# Nanobody design against FabR

The target was the HTH-type transcriptional repressor FabR from Dietzia, possibly a single domain of it.

Target sequence: MADGKSRAEKKRHTRSLIVAAAREKVATTGYHALAVRETARAAGVVPTGFYRHFESIEDLAIVVAEGTAATLARTVAEMIAEDPILETWPDVIVAAGRSDPHEWPALMRGLLDFDHPAYPVVAGAVSDAHRRIAITLSRMPELEGRSPDDVDALADIVVYDLMRTAIAAARGDGDADMECRHRLSAILC

Starting nanobody, numbered sequentially along the chain: QVQLQESGGGLVQPGGSLRLSCAASGSTIEDHNVGWYRQAPGKQREPVAISLGDRRIAYAEPVKGRFTISRDNAQNKVYLQMNSLKPEDTAVYYCWLWEFGSAKLSWGQGTQVTVSS

Predicted starting complex, target first:
């Protein structure tokens, strides 16, 4: 017999299982593949139990997208806090990919699902990442001769290389950090 | 904590115009991502317009050329100018704000737009 604390803990745990199942489905198949019954089954709950946590499958999709956005934002904040870029950014990215194996693929899938309600969340997060990286790059002495448009383009390349590298790390690619370092060196030097 | 309040909705005839306003408090809109969603009866909430902090603006296909999102950073407001309105634009319109660094959307309570003869 569970006490009152145990009931609240069970509800939070069940919600987290639903979110994790949805994240994995998005990572493998995309946002349009989310469905109440399949998500509930994967989380070990009945379909009516789903509605105790979410009003709709779209509400769940937005929560998943917010999670991927948070992961990107946290990773970029960690990258920006580090110096020098070529020595530290690949390691930060690989660590993020290893700790969140479904978040990065789910983030990328959200960028492909342009007409889904989750898309503005994902697009917003990528736009924020791009802006933060562009500001950081604009302060690099090595790029002083580059136009603002060039720096903007380089930041866009770095954001997508970040996601590519994190996904490779999530899949156990042991060379992801070295390859990221080589690509960053090629475009920033 | 960010709070958003929409206004400017109402009843309008087909072909008419409305300007929605969204007032933000608890944070500035400058440097943040903002946008508009709508939800028609019996349908899922769908994107309408987004304004990303790096000046990227995108519109949903049904509203391109008819709707314009804009900002007034000094007044901390987001606008949606809606022209050539059609009955299918009938919905509750919500503004949203993605606060830089928080990794969470904030939503307003919505404003009703009804387009009918």
């Amino acid at each position: 017999m569970a006490d009152g604390k145990s009931r609240a803990e069970k509800k939070r745990h069940t919600r987290s299982l639903i979110v994790a199942a949805a994240r994995e489905k998005v990572a493998t198949t995309g946002y349009h593949a989310l469905a109440v019954r399949e998500t509930a089954r994967a989380a070990g709950v009945v379909p009516t139990g789903f509605y105790r946590h979410f009003e709709s499958i779209e509400d769940l999709a937005i929560v998943v997208a917010e999670g991927t956005a948070a992961t990107l934002a946290r990773t970029v904040a960690e990258m920006i806090a580090e110096d020098p870029i070529l020595e530290t950014w690949p390691d930060v990215i690989v660590a993020a990919g290893r700790s969140d194996p479904h978040e990065w693929p789910a983030l990328m899938r959200g960028l492909l699902d342009f007409d889904h309600p989750a898309y503005p969340v994902v697009a917003g997060a990528v736009s924020d990442a791009h802006r933060r990286i562009a500001i950081t790059l604009s302060r690099m002495p090595e790029l002083e001769g580059r136009s603002p448009d060039d720096v903007d383009a380089l930041a866009d390349i770095v954001v997508y290389d970040l996601m590519r590298t994190a996904i490779a790390a999530a899949r156990g690619d042991g060379d992801a950090d070295m390859e990221c370092r080589h690509r960053l060196s090629a475009i920033l030097c | 904590q960010v709070q958003l309040q929409e206004s400017g909705g109402g009843l309008v005839q087909p072909g008419g115009s409305l300007r929605l306003s969204c007032a933000a408090s608890g944070s500035t809109i400058e440097d943040h991502n903002v946008g508009w969603y709508r939800q028609a009866p019996g349908k899922q909430r769908e994107p309408v317009a987004i304004s990303l902090g790096d000046r990227r603006i995108a519109y949903a296909e049904p509203v391109k050329g008819r709707f314009t999102i804009s900002r007034d950073n000094a007044q901390n407001k987001v606008y949606l100018q809606m022209n050539s309105l059609k009955p299918e634009d009938t919905a509750v319109y919500y503004c949203w704000l993605w606060e830089f660094g928080s990794a969470k959307l904030s939503w307003g309570q919505g404003t009703q737009v009804t387009v009918s003869s």

All structures and effects on binding described here were computed, not measured.

## 1. G53E

The G53E mutation in CDR2 was predicted to weaken binding relative to the starting design. Gly53 had only grazed the target's Ser127 and Arg131, and with glutamate there the nanobody could not be placed reliably on the target. An acid near an arginine might seem a good match, but the long side chain may have been hard to accommodate. The starting design remained the baseline.

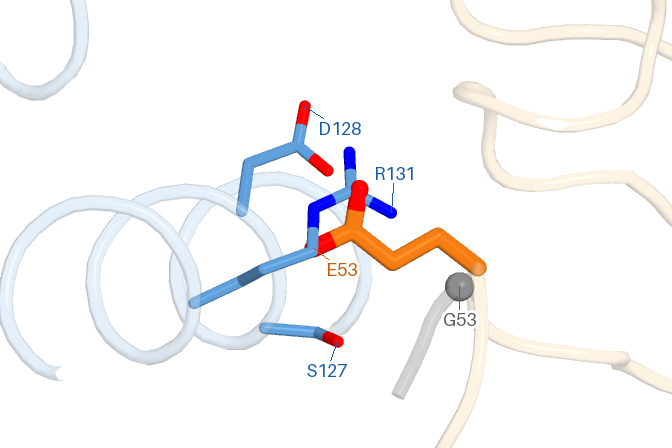
G53E overlaid on the baseline pose near Ser127, Asp128 and Arg131, with the old side chain in gray, the new one in orange and target residues in blue. Only one of the repeated predictions is pictured each time, with dashes for its possible hydrogen bonds; the text follows the consensus of the predictions, so the two can differ.

## 2. D31G

With D31G in CDR1, the modelled interface improved. Asp31 had hydrogen-bonded to the target's Arg131 through its backbone, and Gly31 did the same, so the acidic side chain was not needed for that bond. The unchanged contact did not explain the gain, although glycine's flexibility may have let the loop settle more comfortably. This mutant became the baseline.

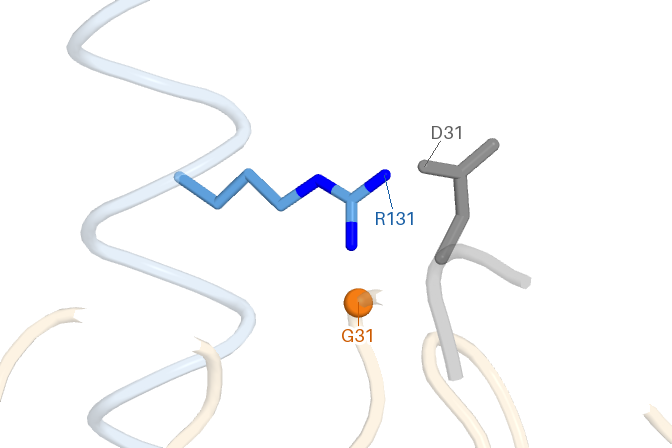
D31G beside the target's Arg131.

## 3. A58Q

A58Q, in CDR2, was predicted to boost binding. Ala58 had made no lasting contact, whereas Gln58 hydrogen-bonded to the target's Tyr119. The longer side chain and its polar amide probably bridged a gap that a methyl group could not. In the framework, the nanobody's Gln44 also gained a hydrogen bond to the target's Glu58. A58Q was carried forward along with D31G.

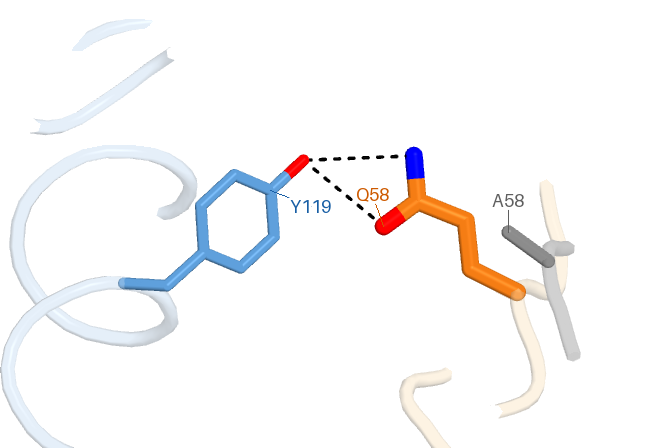
A58Q and the target's Tyr119.

## 4. F100R

The CDR3 mutation F100R was predicted to diminish binding sharply. Phe100 had rested against the target's Asp128, Arg131 and Arg132. Arg100 still lay against Asp128 and Arg131, but it brought its positive charge close to that of Arg131, and repulsion plausibly outweighed any attraction to the aspartate.

Other nanobody residues suffered too: Gly31 lost its backbone bond to Arg131, Trp98 its hydrogen bond to Asp128, and Gln44 its contact with Pro117. Phe100 was kept.

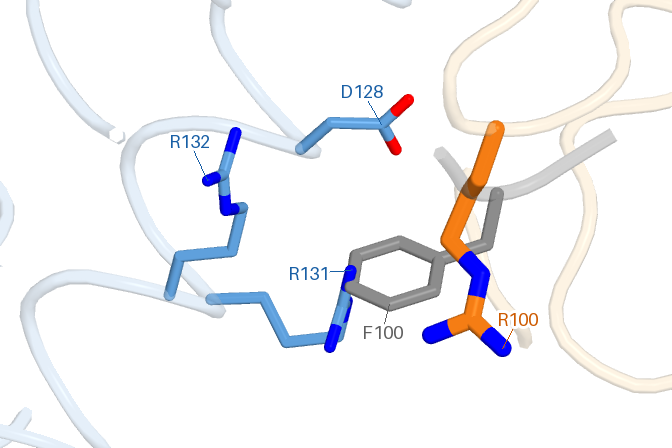
F100R among the target's Asp128, Arg131 and Arg132.

## 5. G31S and G101L

When G31S in CDR1 was combined with G101L in CDR3, the modelled interface deteriorated badly. Ser31 preserved the backbone hydrogen bond to the target's Arg131. Leu101, however, lost the backbone bond that Gly101 had made to the target's Asp128 and found no stable partner. The nanobody's Gln44, Pro47 and Ala103 also came away from Pro117, Pro120 and Ala70, respectively.

The contacts cast more suspicion on position 101, but this double mutant could not separate the two effects. Neither mutation was retained.

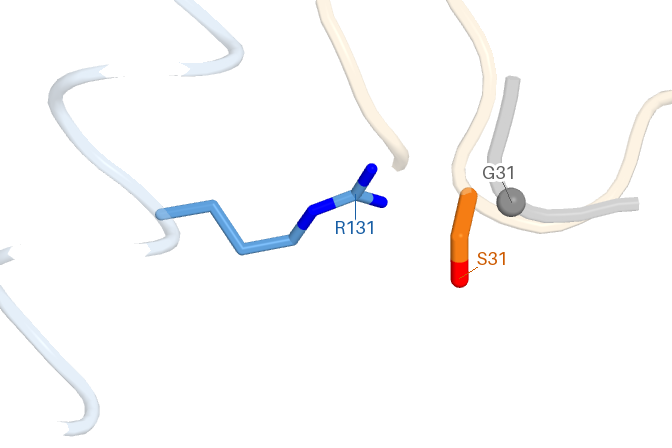
G31S, one of the two mutations, next to the target's Arg131.

## 6. G101K

On its own, G101K was predicted to weaken binding. Lysine could in principle have paired with the target's Asp128, yet Lys101 made no persistent contact, and the glycine's backbone bond to Asp128 disappeared. The nanobody's Asn33 gained a hydrogen bond to Ser127, while its Pro47 separated from His116 and Pro120 and its Leu52 from Ala123.

Leucine and lysine had both removed the same backbone bond, suggesting that this part of CDR3 needed a conformation or close approach best suited to glycine. The baseline was unchanged.

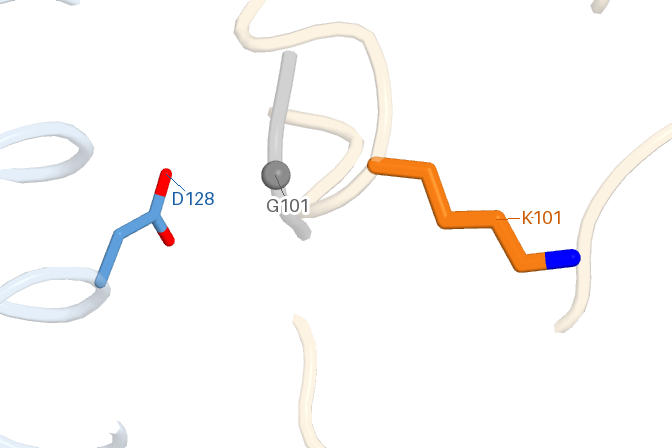
G101K and the target's Asp128.

## 7. L52F

L52F in CDR2 was predicted to strengthen binding. Like the leucine before it, Phe52 lay against Ala123 and Ser127 on a target helix. These small side chains leave the helix surface accessible, and a flat ring may have covered it better than a branched aliphatic group. The nanobody's Asn33 picked up a hydrogen bond to Ser127, although its Trp98 lost touch with Ala125. The new baseline carried D31G, L52F and A58Q.

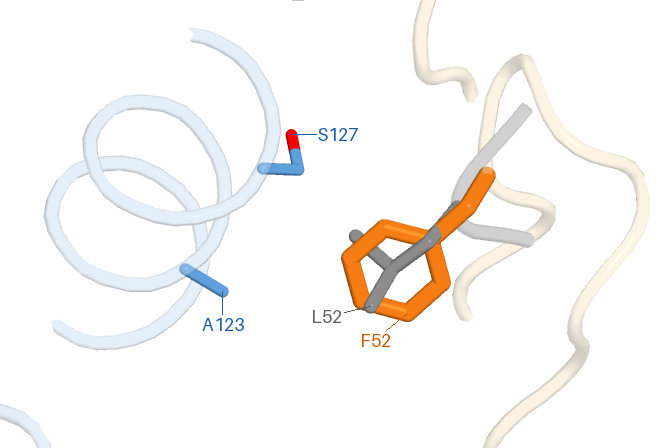
L52F against the target's Ala123 and Ser127.

## 8. F100G

The modelled interface deteriorated with F100G. Where the phenyl ring had covered the target's Asp128, Arg131 and Arg132, Gly100 only brushed Asp128. The nanobody's Gly101 lost its backbone bond to Asp128, and its Trp98 no longer bonded to the backbone of Gly124. Its Asn33 switched from Ser127 to Asp128 and the Gly124 backbone, and its Ile50 met Pro120.

The predicted penalty was smaller than with arginine, suggesting that an empty space here cost less than a positive charge. The mutation was dropped.

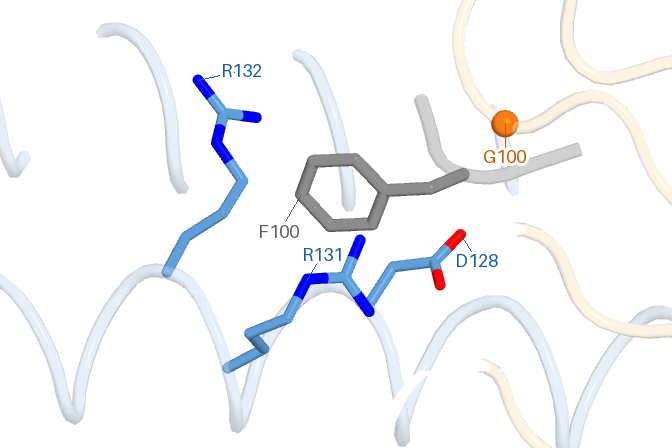
F100G with the target's Asp128, Arg131 and Arg132.

## 9. L105F

L105F, in CDR3, was predicted to diminish binding greatly. The residue's own contacts did not show why, since Phe105 kept both the backbone hydrogen bond to the target's Glu66 and the hydrophobic contact with Val121.

Elsewhere, the nanobody's Trp98 lost its bond to the Gly124 backbone and its packing against Asp128. Its Asn33 again traded Ser127 for Gly124 and Asp128, and its Ile50 reached Pro120. The larger ring may have shifted the way CDR3 sat on the target. Leu105 stayed in the baseline.

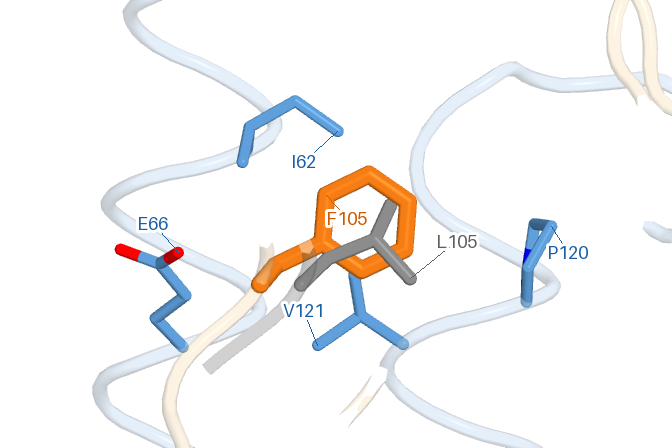
L105F near the target's Ile62, Glu66, Pro120 and Val121.

## 10. F100K

F100K was predicted to weaken binding severely. The phenylalanine had spanned the target's Asp128, Arg131 and Arg132, but the lysine mutant yielded no trustworthy binding arrangement from which to read new contacts. Together with F100R, it suggested that a cation was poorly suited to a patch holding two arginines, even with an aspartate close by. Phe100 was again retained.

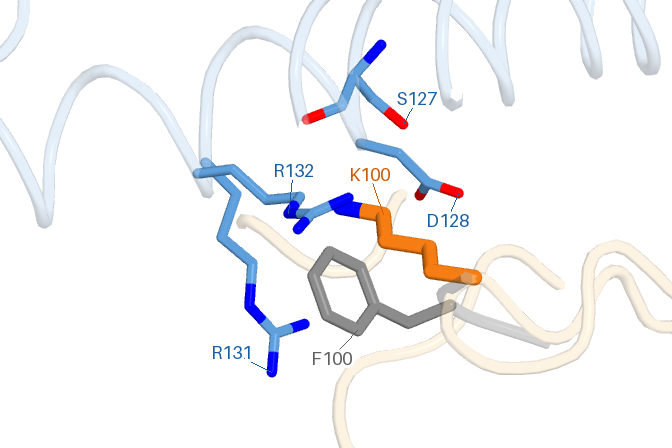
F100K superimposed on the baseline pose, with the target's Ser127, Asp128, Arg131 and Arg132.

## 11. W98K

The CDR3 mutation W98K was predicted to diminish binding. Trp98 had lain across the target's Val121, Gly124 and Asp128, hydrogen-bonding to Asp128 and to the Gly124 backbone. Lys98 stayed against Gly124 and formed a salt bridge with Asp128, but gave up Val121 and the bond to the backbone.

The nanobody's Asn33 moved from Ser127 to Asp128, and its Ile50 and Phe52 gained contacts with Pro120 and Gly124, respectively. Its Leu105 lost the bond to Glu66, and its Trp107 left Ile62. The salt bridge apparently could not make up for a broad ring on the helix, and the baseline stood.

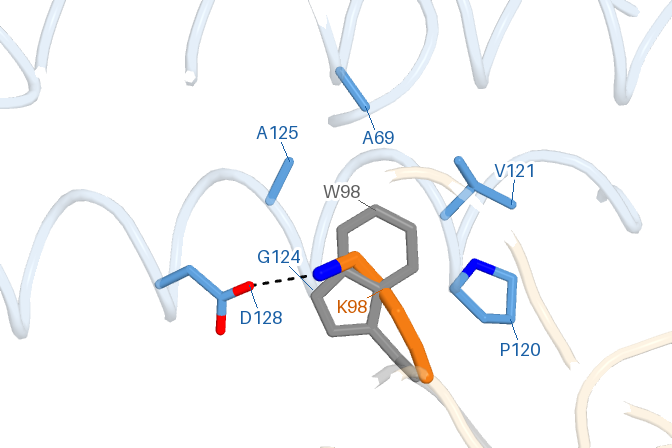
W98K with the target's Ala69, Pro120, Val121, Gly124, Ala125 and Asp128.

## 12. R56W and W96M

Pairing R56W in CDR2 with W96M in CDR3 made the modelled interface deteriorate steeply. In the baseline, Arg56 had been in marginal contact with the target's Ser127, and Trp96 had sat against its Pro120. The double mutant had no reliably predicted position on the target.

Aromatic rings stack well on proline, so methionine may have removed a useful support. A bulky tryptophan at 56 could also have been responsible, and neither mutation was tested alone. Both were discarded.

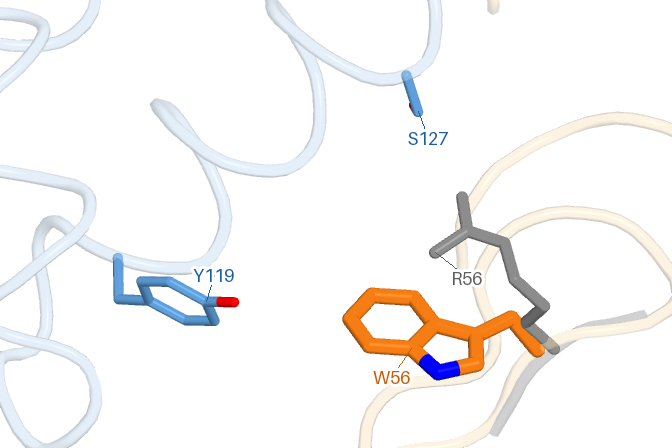
R56W, one of the two mutations, overlaid on the baseline pose near the target's Tyr119 and Ser127.

## 13. W98F

W98F was predicted to weaken binding substantially. Phe98 remained on the target's Val121 and Gly124 and added Ala125. Lacking the indole NH, however, it made no hydrogen bond to Asp128 or the Gly124 backbone. The nanobody's Phe100 gained Gly124 but lost Arg132, and its Phe52 withdrew from Ser127.

Phenylalanine fared worse than lysine in the predictions, which hinted that some polar character mattered at this position. Trp98 remained in the baseline.

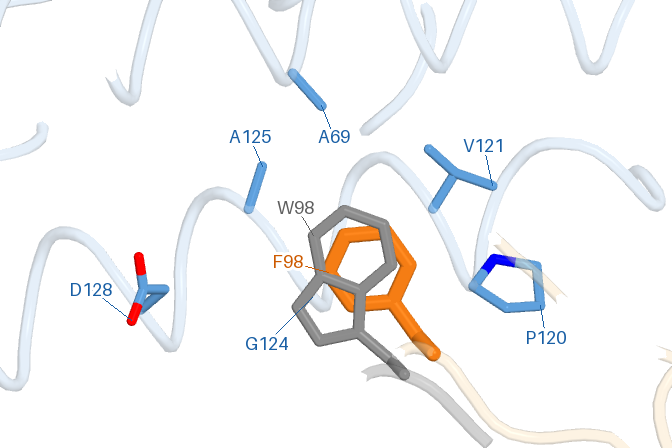
W98F with the target's Ala69, Pro120, Val121, Gly124, Ala125 and Asp128.

## 14. F52W

Enlarging the CDR2 ring with F52W was predicted to diminish binding. Phe52 had touched the target's Ala123 and Ser127, whereas Trp52 kept only Ala123. The nanobody's Asn33 lost its hydrogen bond to Ser127 and its Trp98 regained Ala125, reversing the changes that had accompanied L52F. Phenylalanine seemed to fit this surface better than either leucine or the bulkier tryptophan, and it was kept.

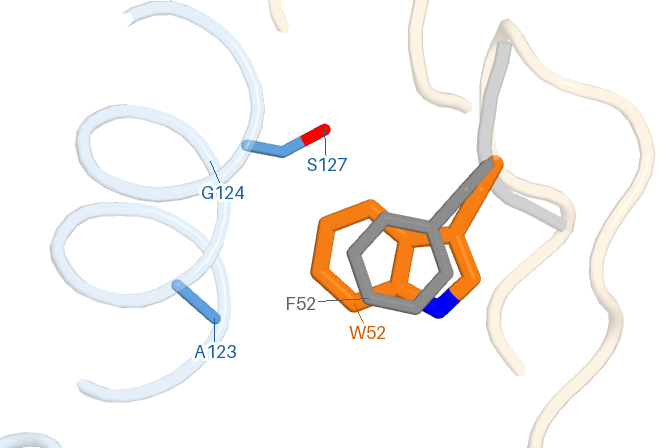
F52W beside the target's Ala123, Gly124 and Ser127.

## 15. L105E

With L105E, the modelled interface deteriorated drastically. Leu105 had rested on the target's Val121 while its backbone bonded to Glu66, and the mutant could not be docked with any certainty. Glutamate would put a negative charge near both a hydrophobic side chain and another acid, a likely mismatch. Along with L105F, this suggested that the site was selective for shape as well as hydrophobicity. The mutation was not adopted.

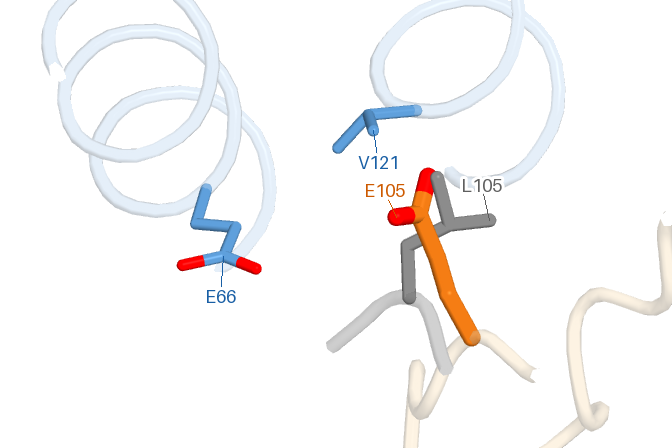
L105E superimposed on the baseline pose near the target's Glu66 and Val121.

## 16. A103H

A103H in CDR3 was predicted to weaken binding markedly. Ala103 had nestled against the target's Ala69 and Ala70, but His103 touched Ala73 instead, as though the ring were too large for the original spot. The nanobody's Trp98 lost its hydrogen bonds to Gly124 and Asp128, and its Asn33 lost the bond to Ser127. New contacts from its Arg56 to Ser127 and its Leu105 to Ile62 evidently did not compensate. The baseline kept Ala103.

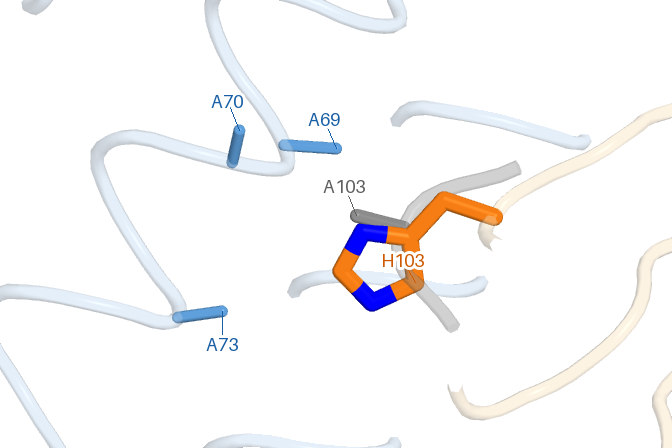
A103H with the target's Ala69, Ala70 and Ala73.

## 17. G53D and W98Y

Together, G53D in CDR2 and W98Y in CDR3 were predicted to boost binding. Gly53 had made no consistent contact in the baseline, and Asp53 lightly touched the target's Ser127 and Arg131. Tyr98 lay on the target's Val121, Gly124 and Ala125 without the tryptophan's hydrogen bonds. The nanobody's Lys104 gained contact with Glu66 and its Phe100 with Ser127, while Phe100 left Arg132 and Phe52 left Ser127.

These contacts did not readily explain the gain, because Tyr98 touched the same residues as Phe98 had. The tyrosine hydroxyl may have supplied useful polarity, or aspartate, being shorter than glutamate, may have fitted near the positive Arg131. Neither mutation could be credited individually, and both were carried forward.

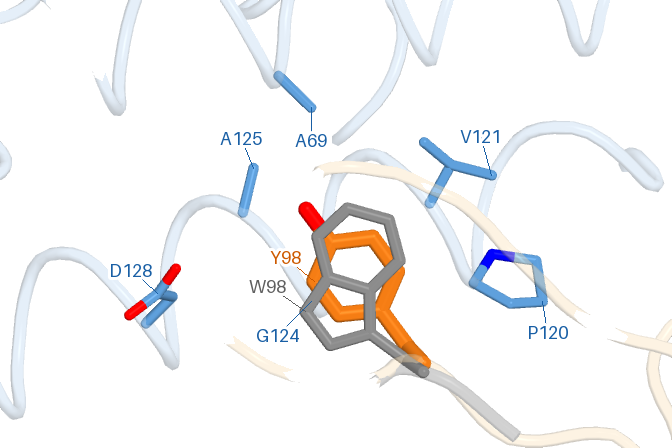
W98Y, one of the two mutations, with the target's Ala69, Pro120, Val121, Gly124, Ala125 and Asp128.

## Final design

The best design overall carried D31G, L52F, G53D, A58Q and W98Y. Its interface was confidently modelled, and it was predicted to bind far better than the starting nanobody.

Final sequence: QVQLQESGGGLVQPGGSLRLSCAASGSTIEGHNVGWYRQAPGKQREPVAISFDDRRIQYAEPVKGRFTISRDNAQNKVYLQMNSLKPEDTAVYYCWLYEFGSAKLSWGQGTQVTVSS

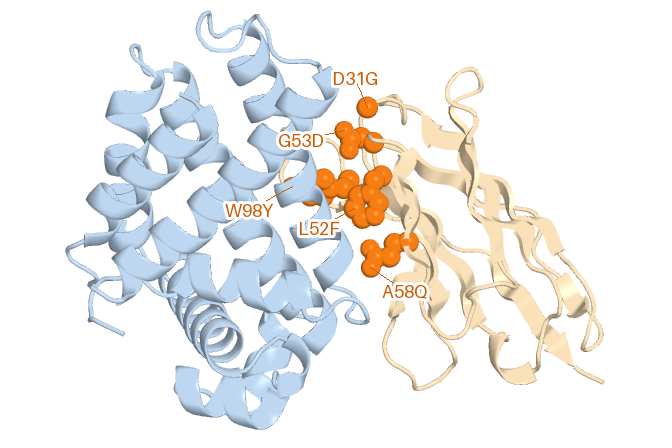
The whole final complex, with the target in pale blue, the nanobody in pale orange and side chains that differ from the start as orange spheres.

## What the predictions favored against FabR

The interface centred on the target's helix from Tyr119 to Arg131, where the predictions favored aromatic nanobody residues: Phe52 over Ala123, Phe100 against Ser127, Asp128 and Arg131, and a ring with a polar group at 98 over Val121 and Gly124. That ring was tryptophan or, in combination with Asp53, tyrosine. Trp96 covered Pro120, although its contribution was never isolated. Among polar nanobody residues, Gln58 reached Tyr119 and Asn33 bonded to Ser127.

Small residues were preferred at close approaches, with glycines at nanobody positions 31 and 101 making backbone bonds to Arg131 and Asp128, and Ala103 fitting against Ala69 and Ala70. Leucine suited position 105, between Val121 and Glu66, and its neighbour Lys104 formed a salt bridge with Glu66.

The predictions argued against a positive charge or the loss of the ring at nanobody position 100, lysine or phenylalanine at 98, tryptophan at 52 and glutamate at 53. They also disfavored added bulk at 101 and 103, and phenylalanine or glutamate at 105. Overall, they favored close shape matching over simply placing an opposite charge near a charged target residue.